The starting design is a nanobody whose three CDR loops rest against a mostly helical surface of its target, a DUF86 domain-containing protein from Planctomycetota.

Target sequence: MPRSEAQRLQDMRDACERIAGFLAGMDVDAFRADQRTIRAVLYDLVVLGEAAKGISPETRARFPHVPWKAVAGMKDVATHQYHGIMLELVWETVTVRVPELLRALT

Starting nanobody: DVQLQESGGGLVQAGGSLRLSCAASGSDTDFFARGWWRQAPGKEREFVARITFIGTTKLADSVKGRFTISIDSAENTLALQMNRLKPEDTAVYYCFADNGNKYWGQGTQVTVSS

This is the structural model for those sequences.
């Protein structure tokens, strides 16, 4: 069943909000030690990237500051970042890029 | 496939100004963030400034009040305005960009003479 663009945009906002919720009160050391939270944020990075891929050029033009191609690539961060040496990229993504993306989509 | 090319480096007297530019080319030039790092002889590469896709900036304490980072949206080029330059600012300045993958330019030399 195809999802509408409005649903895909809402999926993106919801994923960003869930990620923020998962990380509330957490620093990088707590994150590194919390495999459940790591897996939860990686899943929502996949959700975010997949939803972004489904957004048309017309709708993307309504959010011109969003780097749509880079956002669609967030699933690659998740699928290649399951070992500790890549965790700093995940942390930067979820604490810096994702909150800024949510602001841009709201 | 992103290539970053710095320009605007050179020799300037202390107290002077320079403006560095960084042009990005390639297939994936929509970036989450872009910035500048520098490396002085015998020192580790150090952060200078960064700007994100929504315009949020961060500058190293050593350059706050003297350097300004910006993006020219018409040209989609990154700029670093460097004012009140000091001999301590002498370094190779590297453009940095992040679209999920991280890219570095080749560097441009800035030399500040007394």
């Amino acid at each position: 069943m195809p999802r509408s663009e409005a649903q895909r945009l809402q999926d993106m906002r919801d994923a960003c909000e869930r990620i923020a919720g998962f990380l509330a009160g957490m620093d990088v050391d707590a994150f590194r030690a919390d495999q459940r939270t790591i897996r939860a944020v990686l899943y929502d990075l996949v959700v975010l990237g997949e939803a972004a891929k489904g957004i048309s050029p017309e709708t993307r033009a309504r959010f011109p500051h969003v780097p749509w191609k880079a956002v669609a690539g967030m699933k690659d961060v998740a699928t290649h970042q399951y070992h500790g040496i890549m965790l700093e990229l995940v942390w930067e993504t979820v604490t810096v890029r994702v909150p800024e993306l949510l602001r841009a989509l709201t | 496939d992103v290539q970053l090319q710095e320009s605007g480096g050179g020799l300037v007297q202390a107290g002077g100004s320079l403006r560095l530019s960084c042009a990005a080319s390639g297939s994936d030039t929509d970036f989450f963030a872009r910035g500048w790092w520098r490396q002085a002889p015998g020192k580790e590469r150090e952060f200078v400034a960064r700007i994100t896709f929504i315009g949020t900036t961060k500058l190293a304490d050593s350059v706050k009040g003297r350097f300004t980072i910006s993006i020219d949206s018409a040209e989609n080029t990154l700029a670093l305005q460097m004012n009140r330059l000091k001999p301590e600012d002498t370094a190779v300045y590297y453009c940095f960009a992040d679209n999920g993958n991280k890219y570095w330019g080749q560097g441009t030399q800035v030399t500040v003479s007394s």

Residues are numbered sequentially along each chain, not by an antibody scheme. All structures and outcomes here are computed predictions, untested by experiment.

In CDR1, Ser27 and Asp28 meet target Lys69, Asp30 touches target Pro67, and Phe32 lies against target Pro67, Ala70, Val71, Met74 and Arg97. In CDR2, Thr52, Phe53 and Ile54 gather around target Glu100. In CDR3, Asp98 and Lys102 form salt bridges with target Arg97 and Glu92, respectively.

## Round 1

Q: What does D28N+G100N do to the starting design?

A: Predicted affinity rises sharply, and both mutations are kept. Binder Asn28 still touches target Lys69 but loses the salt bridge. Where glycine made little contact, binder Asn100 meets target Val77 and hydrogen-bonds to target Arg97 and the Ala70 backbone. Binder Asp30 also gains hydrogen bonds to the target backbone at Trp68 and Lys69. The new bonds plausibly help, but neither mutation can be credited alone.

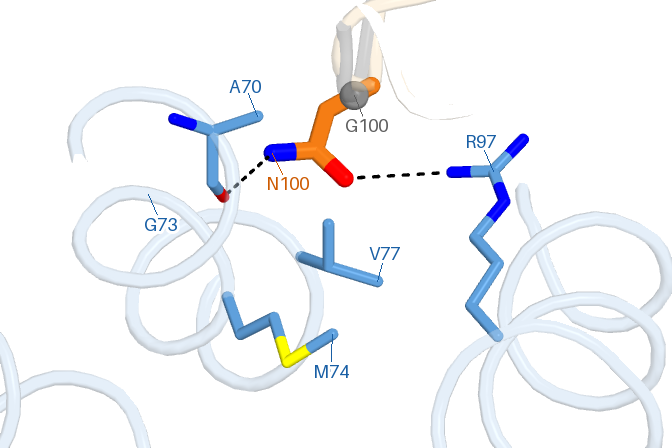
G100N, with the old side chain gray, the new one orange, and target Ala70, Val77 and Arg97 among the residues in blue. Only one of the repeated predictions is pictured each time, with dashes for its possible hydrogen bonds; some don't hold up in repeat predictions, and the text doesn't count them.

## Round 2

Q: How does F32L+R50Y compare with the best design so far?

A: It is predicted to bind much more weakly and is dropped. Binder Phe32 covered a largely nonpolar patch, while binder Arg50 had no consistent contact. The variant cannot be placed reliably, and this round cannot separate the two mutations.

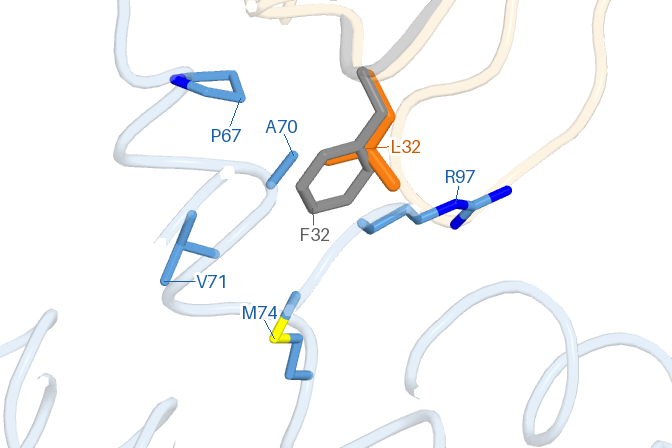
F32L overlaid on the earlier pose, beside target Pro67, Val71 and Met74.

## Round 3

Q: What happens when I54V removes one carbon from CDR2?

A: Predicted affinity increases, and the mutation is carried forward. Binder Val54 still touches target Glu100 but no longer target Arg103, and binder Lys102 loses its salt bridge with target Glu92. These losses do not explain the gain.

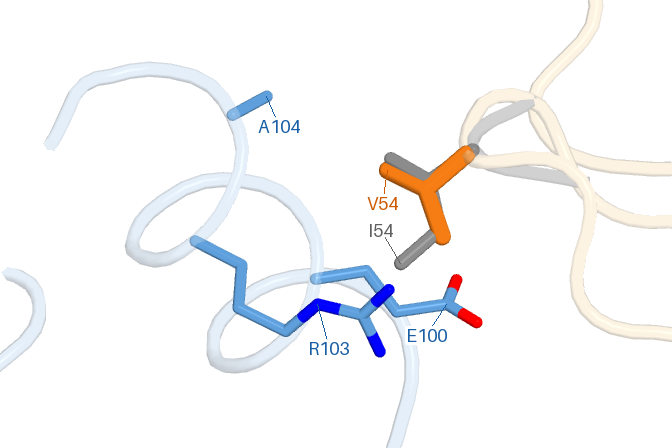
I54V beside target Glu100, Arg103 and Ala104.

## Round 4

Q: What comes of F32D, which exchanges a ring for an acid?

A: Predicted affinity falls steeply, so binder Phe32 stays. No dependable pose emerges. A short, charged side chain probably suits the nonpolar surface of target Pro67, Val71 and Met74 poorly.

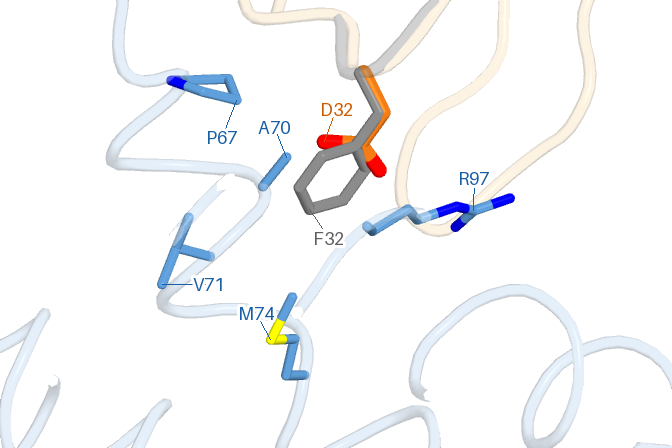
F32D overlaid on the earlier pose, near target Pro67, Val71 and Met74.

## Round 5

Q: How does V54Y+T56K fare in CDR2?

A: Predicted affinity is essentially unchanged, and the pair is not adopted. Binder Tyr54 reaches beyond target Glu100 to His65, Arg103 and Ala104, while binder Lys56, like the threonine before it, only grazes target Glu100. A wider contact surface need not bring a benefit.

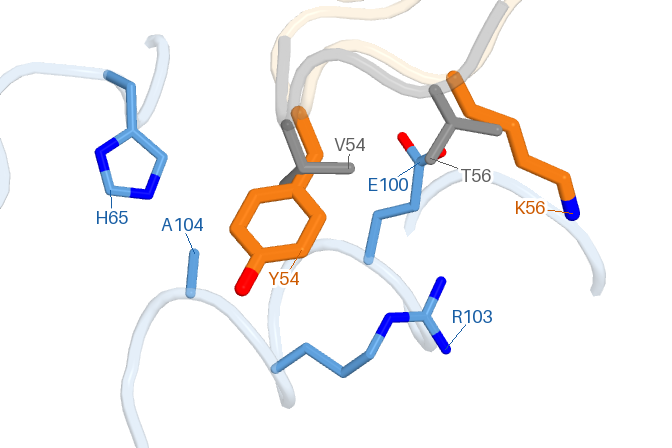
V54Y+T56K with target His65, Glu100, Arg103 and Ala104.

## Round 6

Q: What if T56I+N100L makes two polar positions hydrophobic?

A: The pair is predicted to impair binding and is set aside. Binder Ile56 remains peripheral. Binder Leu100 rests against target Gly73, Met74 and Val77 but lacks asparagine's hydrogen bonds to target Ala70 and Arg97. That loss may matter more than the returning salt bridge between binder Lys102 and target Glu92, though neither mutation is tested alone.

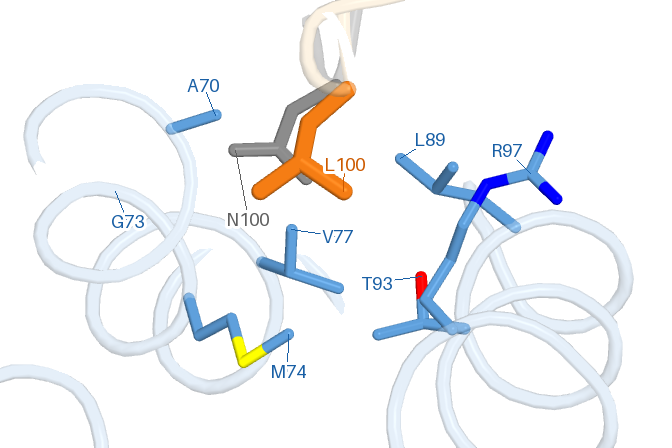
N100L among target Ala70, Gly73, Met74, Val77 and Arg97.

## Round 7

Q: What does the charge reversal D98R do in CDR3?

A: Predicted affinity decreases greatly, so binder Asp98 remains. Arginine trades the salt bridge with target Arg97 for one with target Glu92, placing positive charge beside Arg97. Binder Asn100 also loses its hydrogen bond to that target arginine, gaining one to the target Gly73 backbone. Target Arg97 appears to be the more valuable partner.

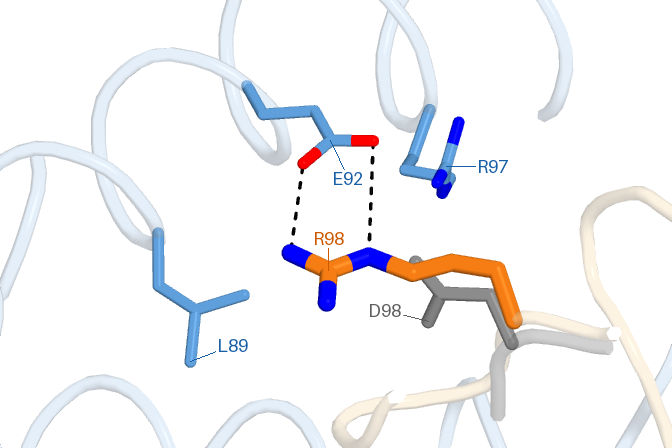
D98R beside target Leu89, Glu92 and Arg97.

## Round 8

Q: How does F32L behave on its own?

A: The variant is predicted to bind far more weakly and is discarded. It has no reliable pose, so F32L alone can produce a loss like that of round 2. Leucine is hydrophobic, but probably cannot cover the target patch as the broad ring does.

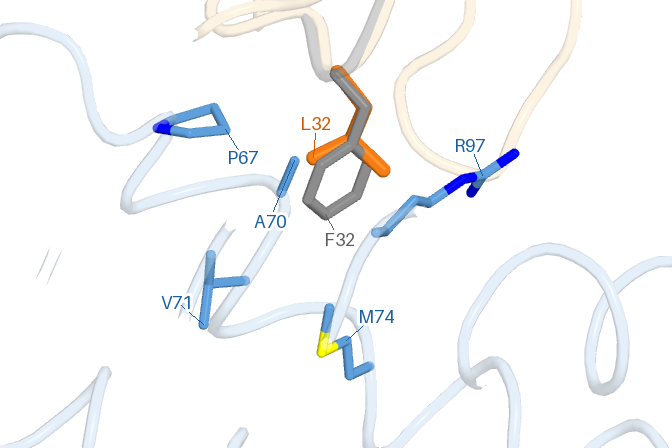
F32L superimposed on the earlier pose, with target Ala70, Val71 and Met74.

## Round 9

Q: What follows when V54R adds a positive charge to CDR2?

A: Predicted affinity falls, and valine is retained. Binder Arg54 keeps contact with target Glu100 and extends to target Arg103 and Ala104, without forming a salt bridge. Repulsion from target Arg103 is a likely cost.

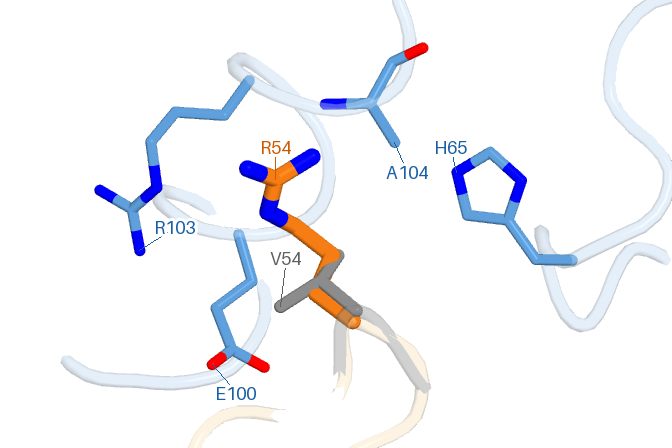
V54R near target Glu100, Arg103 and Ala104.

## Round 10

Q: What is the effect of D30V in CDR1?

A: It is predicted to impair binding severely and is rejected. Binder Asp30 touched target Pro67 and Lys69 and hydrogen-bonded to the target backbone at Trp68 and Lys69. Valine's side chain cannot form such bonds, which may be why the variant's placement is uncertain.

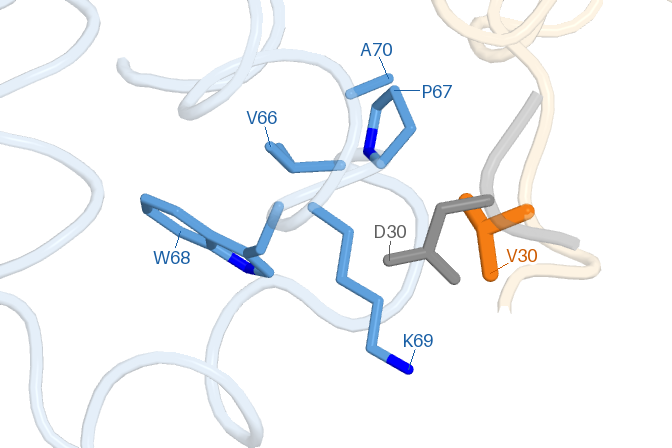
D30V overlaid on the earlier pose, beside target Pro67, Trp68 and Lys69.

## Round 11

Q: How does N100S, a smaller polar side chain, compare?

A: Predicted affinity falls sharply, so binder Asn100 stays. With no trustworthy pose, the cause is uncertain, but serine may be too short to link the target Ala70 backbone and target Arg97 as asparagine does.

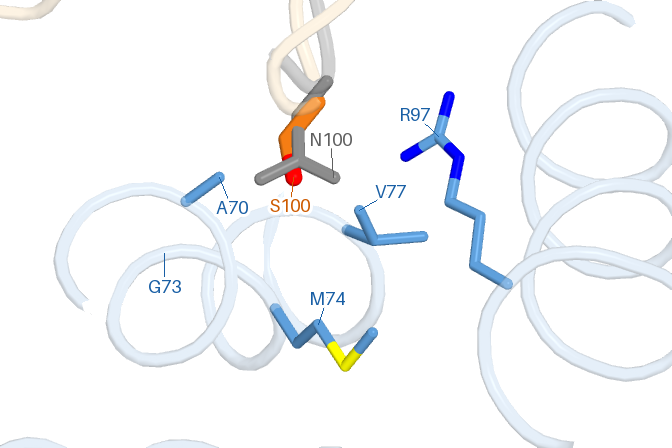
N100S with target Ala70, Val77 and Arg97.

## Round 12

Q: What about an aromatic ring there, N100F?

A: This design is predicted to bind more weakly and is not kept. Binder Phe100 spreads over target Gly73, Met74, Val77, Leu89 and Thr93, and binder Val54 gains contact with target Arg103. The added packing apparently does not repay asparagine's lost hydrogen bonds.

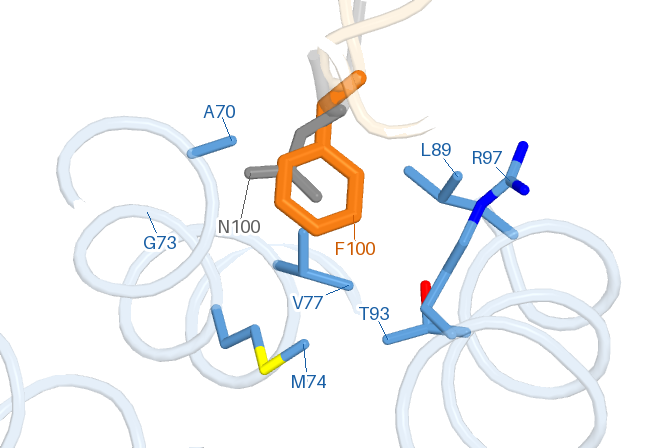
N100F among target Gly73, Met74, Val77, Leu89 and Thr93.

## Round 13

Q: What happens when T52S removes a methyl group?

A: Predicted affinity rises, making this the best design so far. Binder Ser52 preserves the hydrogen bond to target Glu100 while shedding threonine's packing against it. The smaller residue may position its hydroxyl more easily, though the contacts do not establish this.

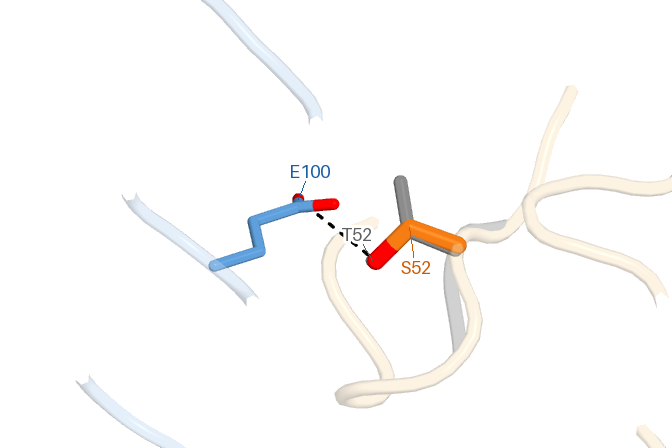
T52S beside target Glu100.

## Round 14

Q: How does D30T, polar but uncharged, fare?

A: Predicted affinity decreases steeply, and aspartate is retained. Binder Thr30 touches target Pro67 but loses the hydrogen bonds to the target backbone at Trp68 and Lys69. A hydroxyl seems a poor substitute for the carboxylate here.

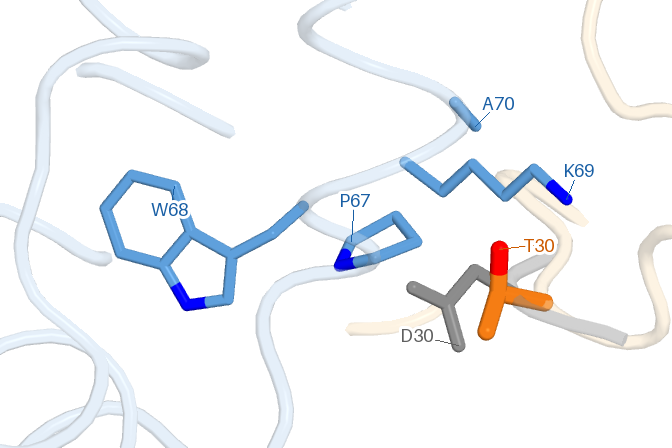
D30T near target Pro67, Trp68 and Lys69.

## Round 15

Q: What does F32I, a branched hydrophobic replacement, do?

A: It is predicted to bind much more weakly and is dropped. Like leucine, isoleucine yields no reliable pose, suggesting that the patch around target Val71 needs the ring's size or flatness as well as its hydrophobicity.

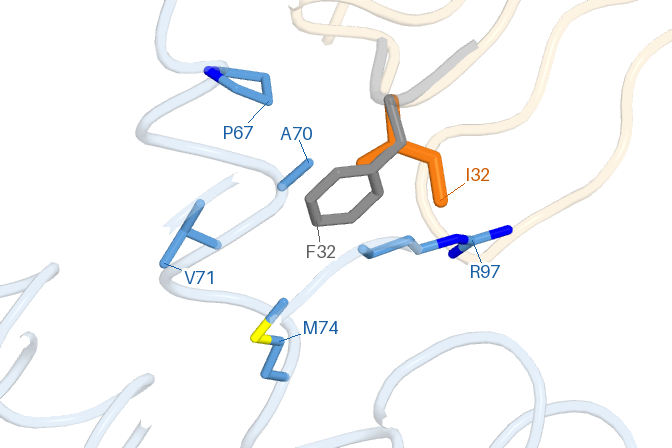
F32I overlaid on the earlier pose, with target Pro67, Val71 and Met74.

## Round 16

Q: What if S52G removes the side chain altogether?

A: Predicted affinity decreases, so binder Ser52 remains. Glycine loses the hydrogen bond to target Glu100 and scarcely reaches it. Together with round 13, this suggests that a small residue helps here provided it keeps the hydroxyl.

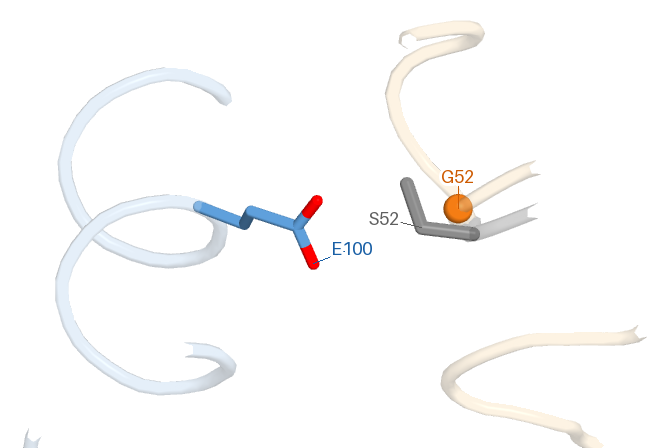
S52G beside target Glu100.

## Round 17

Q: How does the bulkier D30Y compare?

A: The mutation is predicted to impair binding greatly and is discarded. Binder Tyr30, like threonine, keeps contact with target Pro67 without bonding to the backbone of target Trp68 and Lys69. This again points to aspartate's hydrogen bonds.

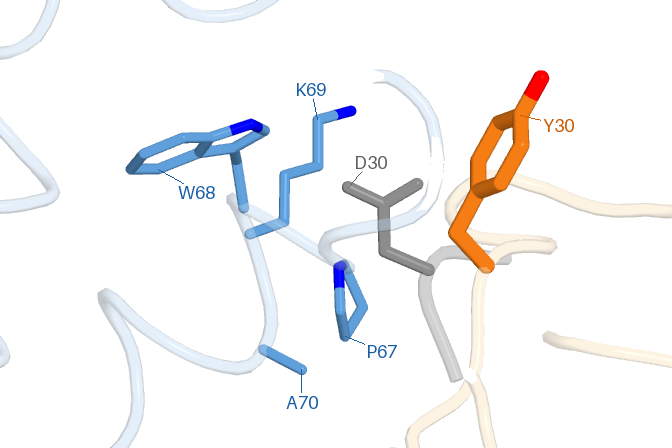
D30Y with target Pro67, Trp68 and Lys69.

## Round 18

Q: What does F32D do now that binder Ser52 is in place?

A: Predicted affinity again falls steeply, and binder Phe32 is kept. As in round 4, the variant cannot be placed with confidence, presumably because a charge replaces the ring over a largely nonpolar patch.

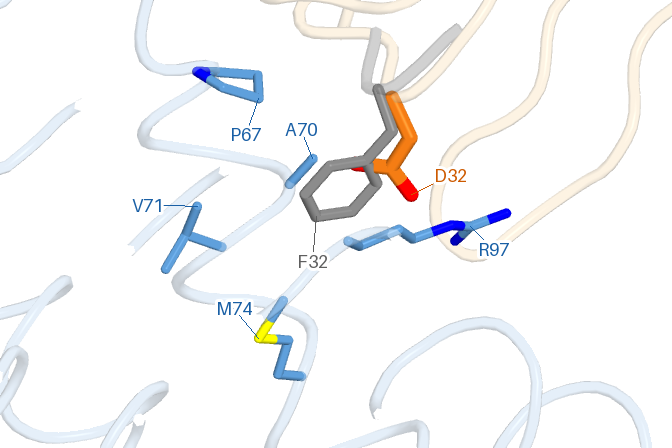
F32D superimposed on the earlier pose, beside target Pro67, Val71, Met74 and Arg97.

## The resulting design

The best design overall carries D28N+T52S+I54V+G100N. It is predicted to bind far more tightly than the starting design, with moderate confidence in its modelled interface.

Final nanobody: DVQLQESGGGLVQAGGSLRLSCAASGSNTDFFARGWWRQAPGKEREFVARISFVGTTKLADSVKGRFTISIDSAENTLALQMNRLKPEDTAVYYCFADNNNKYWGQGTQVTVSS

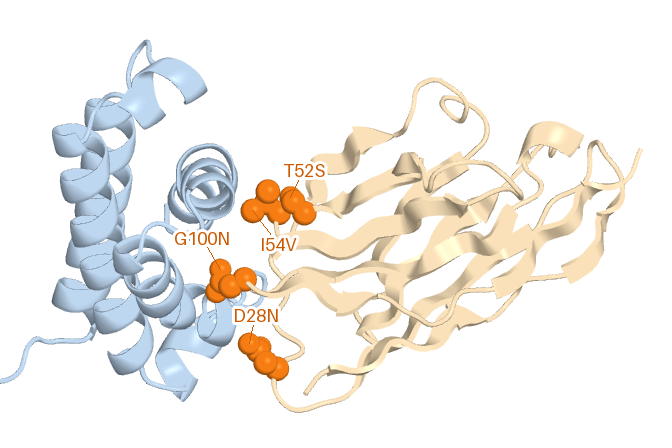
The final complex, with the target pale blue, the binder pale orange and side chains that differ from the start as orange spheres.

The predictions favor a binder with phenylalanine at 32 over target Pro67, Ala70, Val71 and Met74, and aspartate at 30 bonded to the target backbone at Trp68 and Lys69. In CDR3 they favor Asp98 and Asn100, both engaging target Arg97, with the asparagine also bonding to the target Ala70 backbone. In CDR2 they favor serine's small hydroxyl at 52 and valine over isoleucine at 54, both facing target Glu100. Binder Ser27, Asn28 and Phe53 also make contact, but their individual contributions are untested.

The changes to avoid in the binder are aliphatic or acidic residues at 32, loss of the carboxylate at 30, arginine at 54 or 98, glycine at 52, and serine or large hydrophobic residues at 100. On this surface, the predictions reward well-placed hydrogen bonds around an aromatic anchor more than added bulk.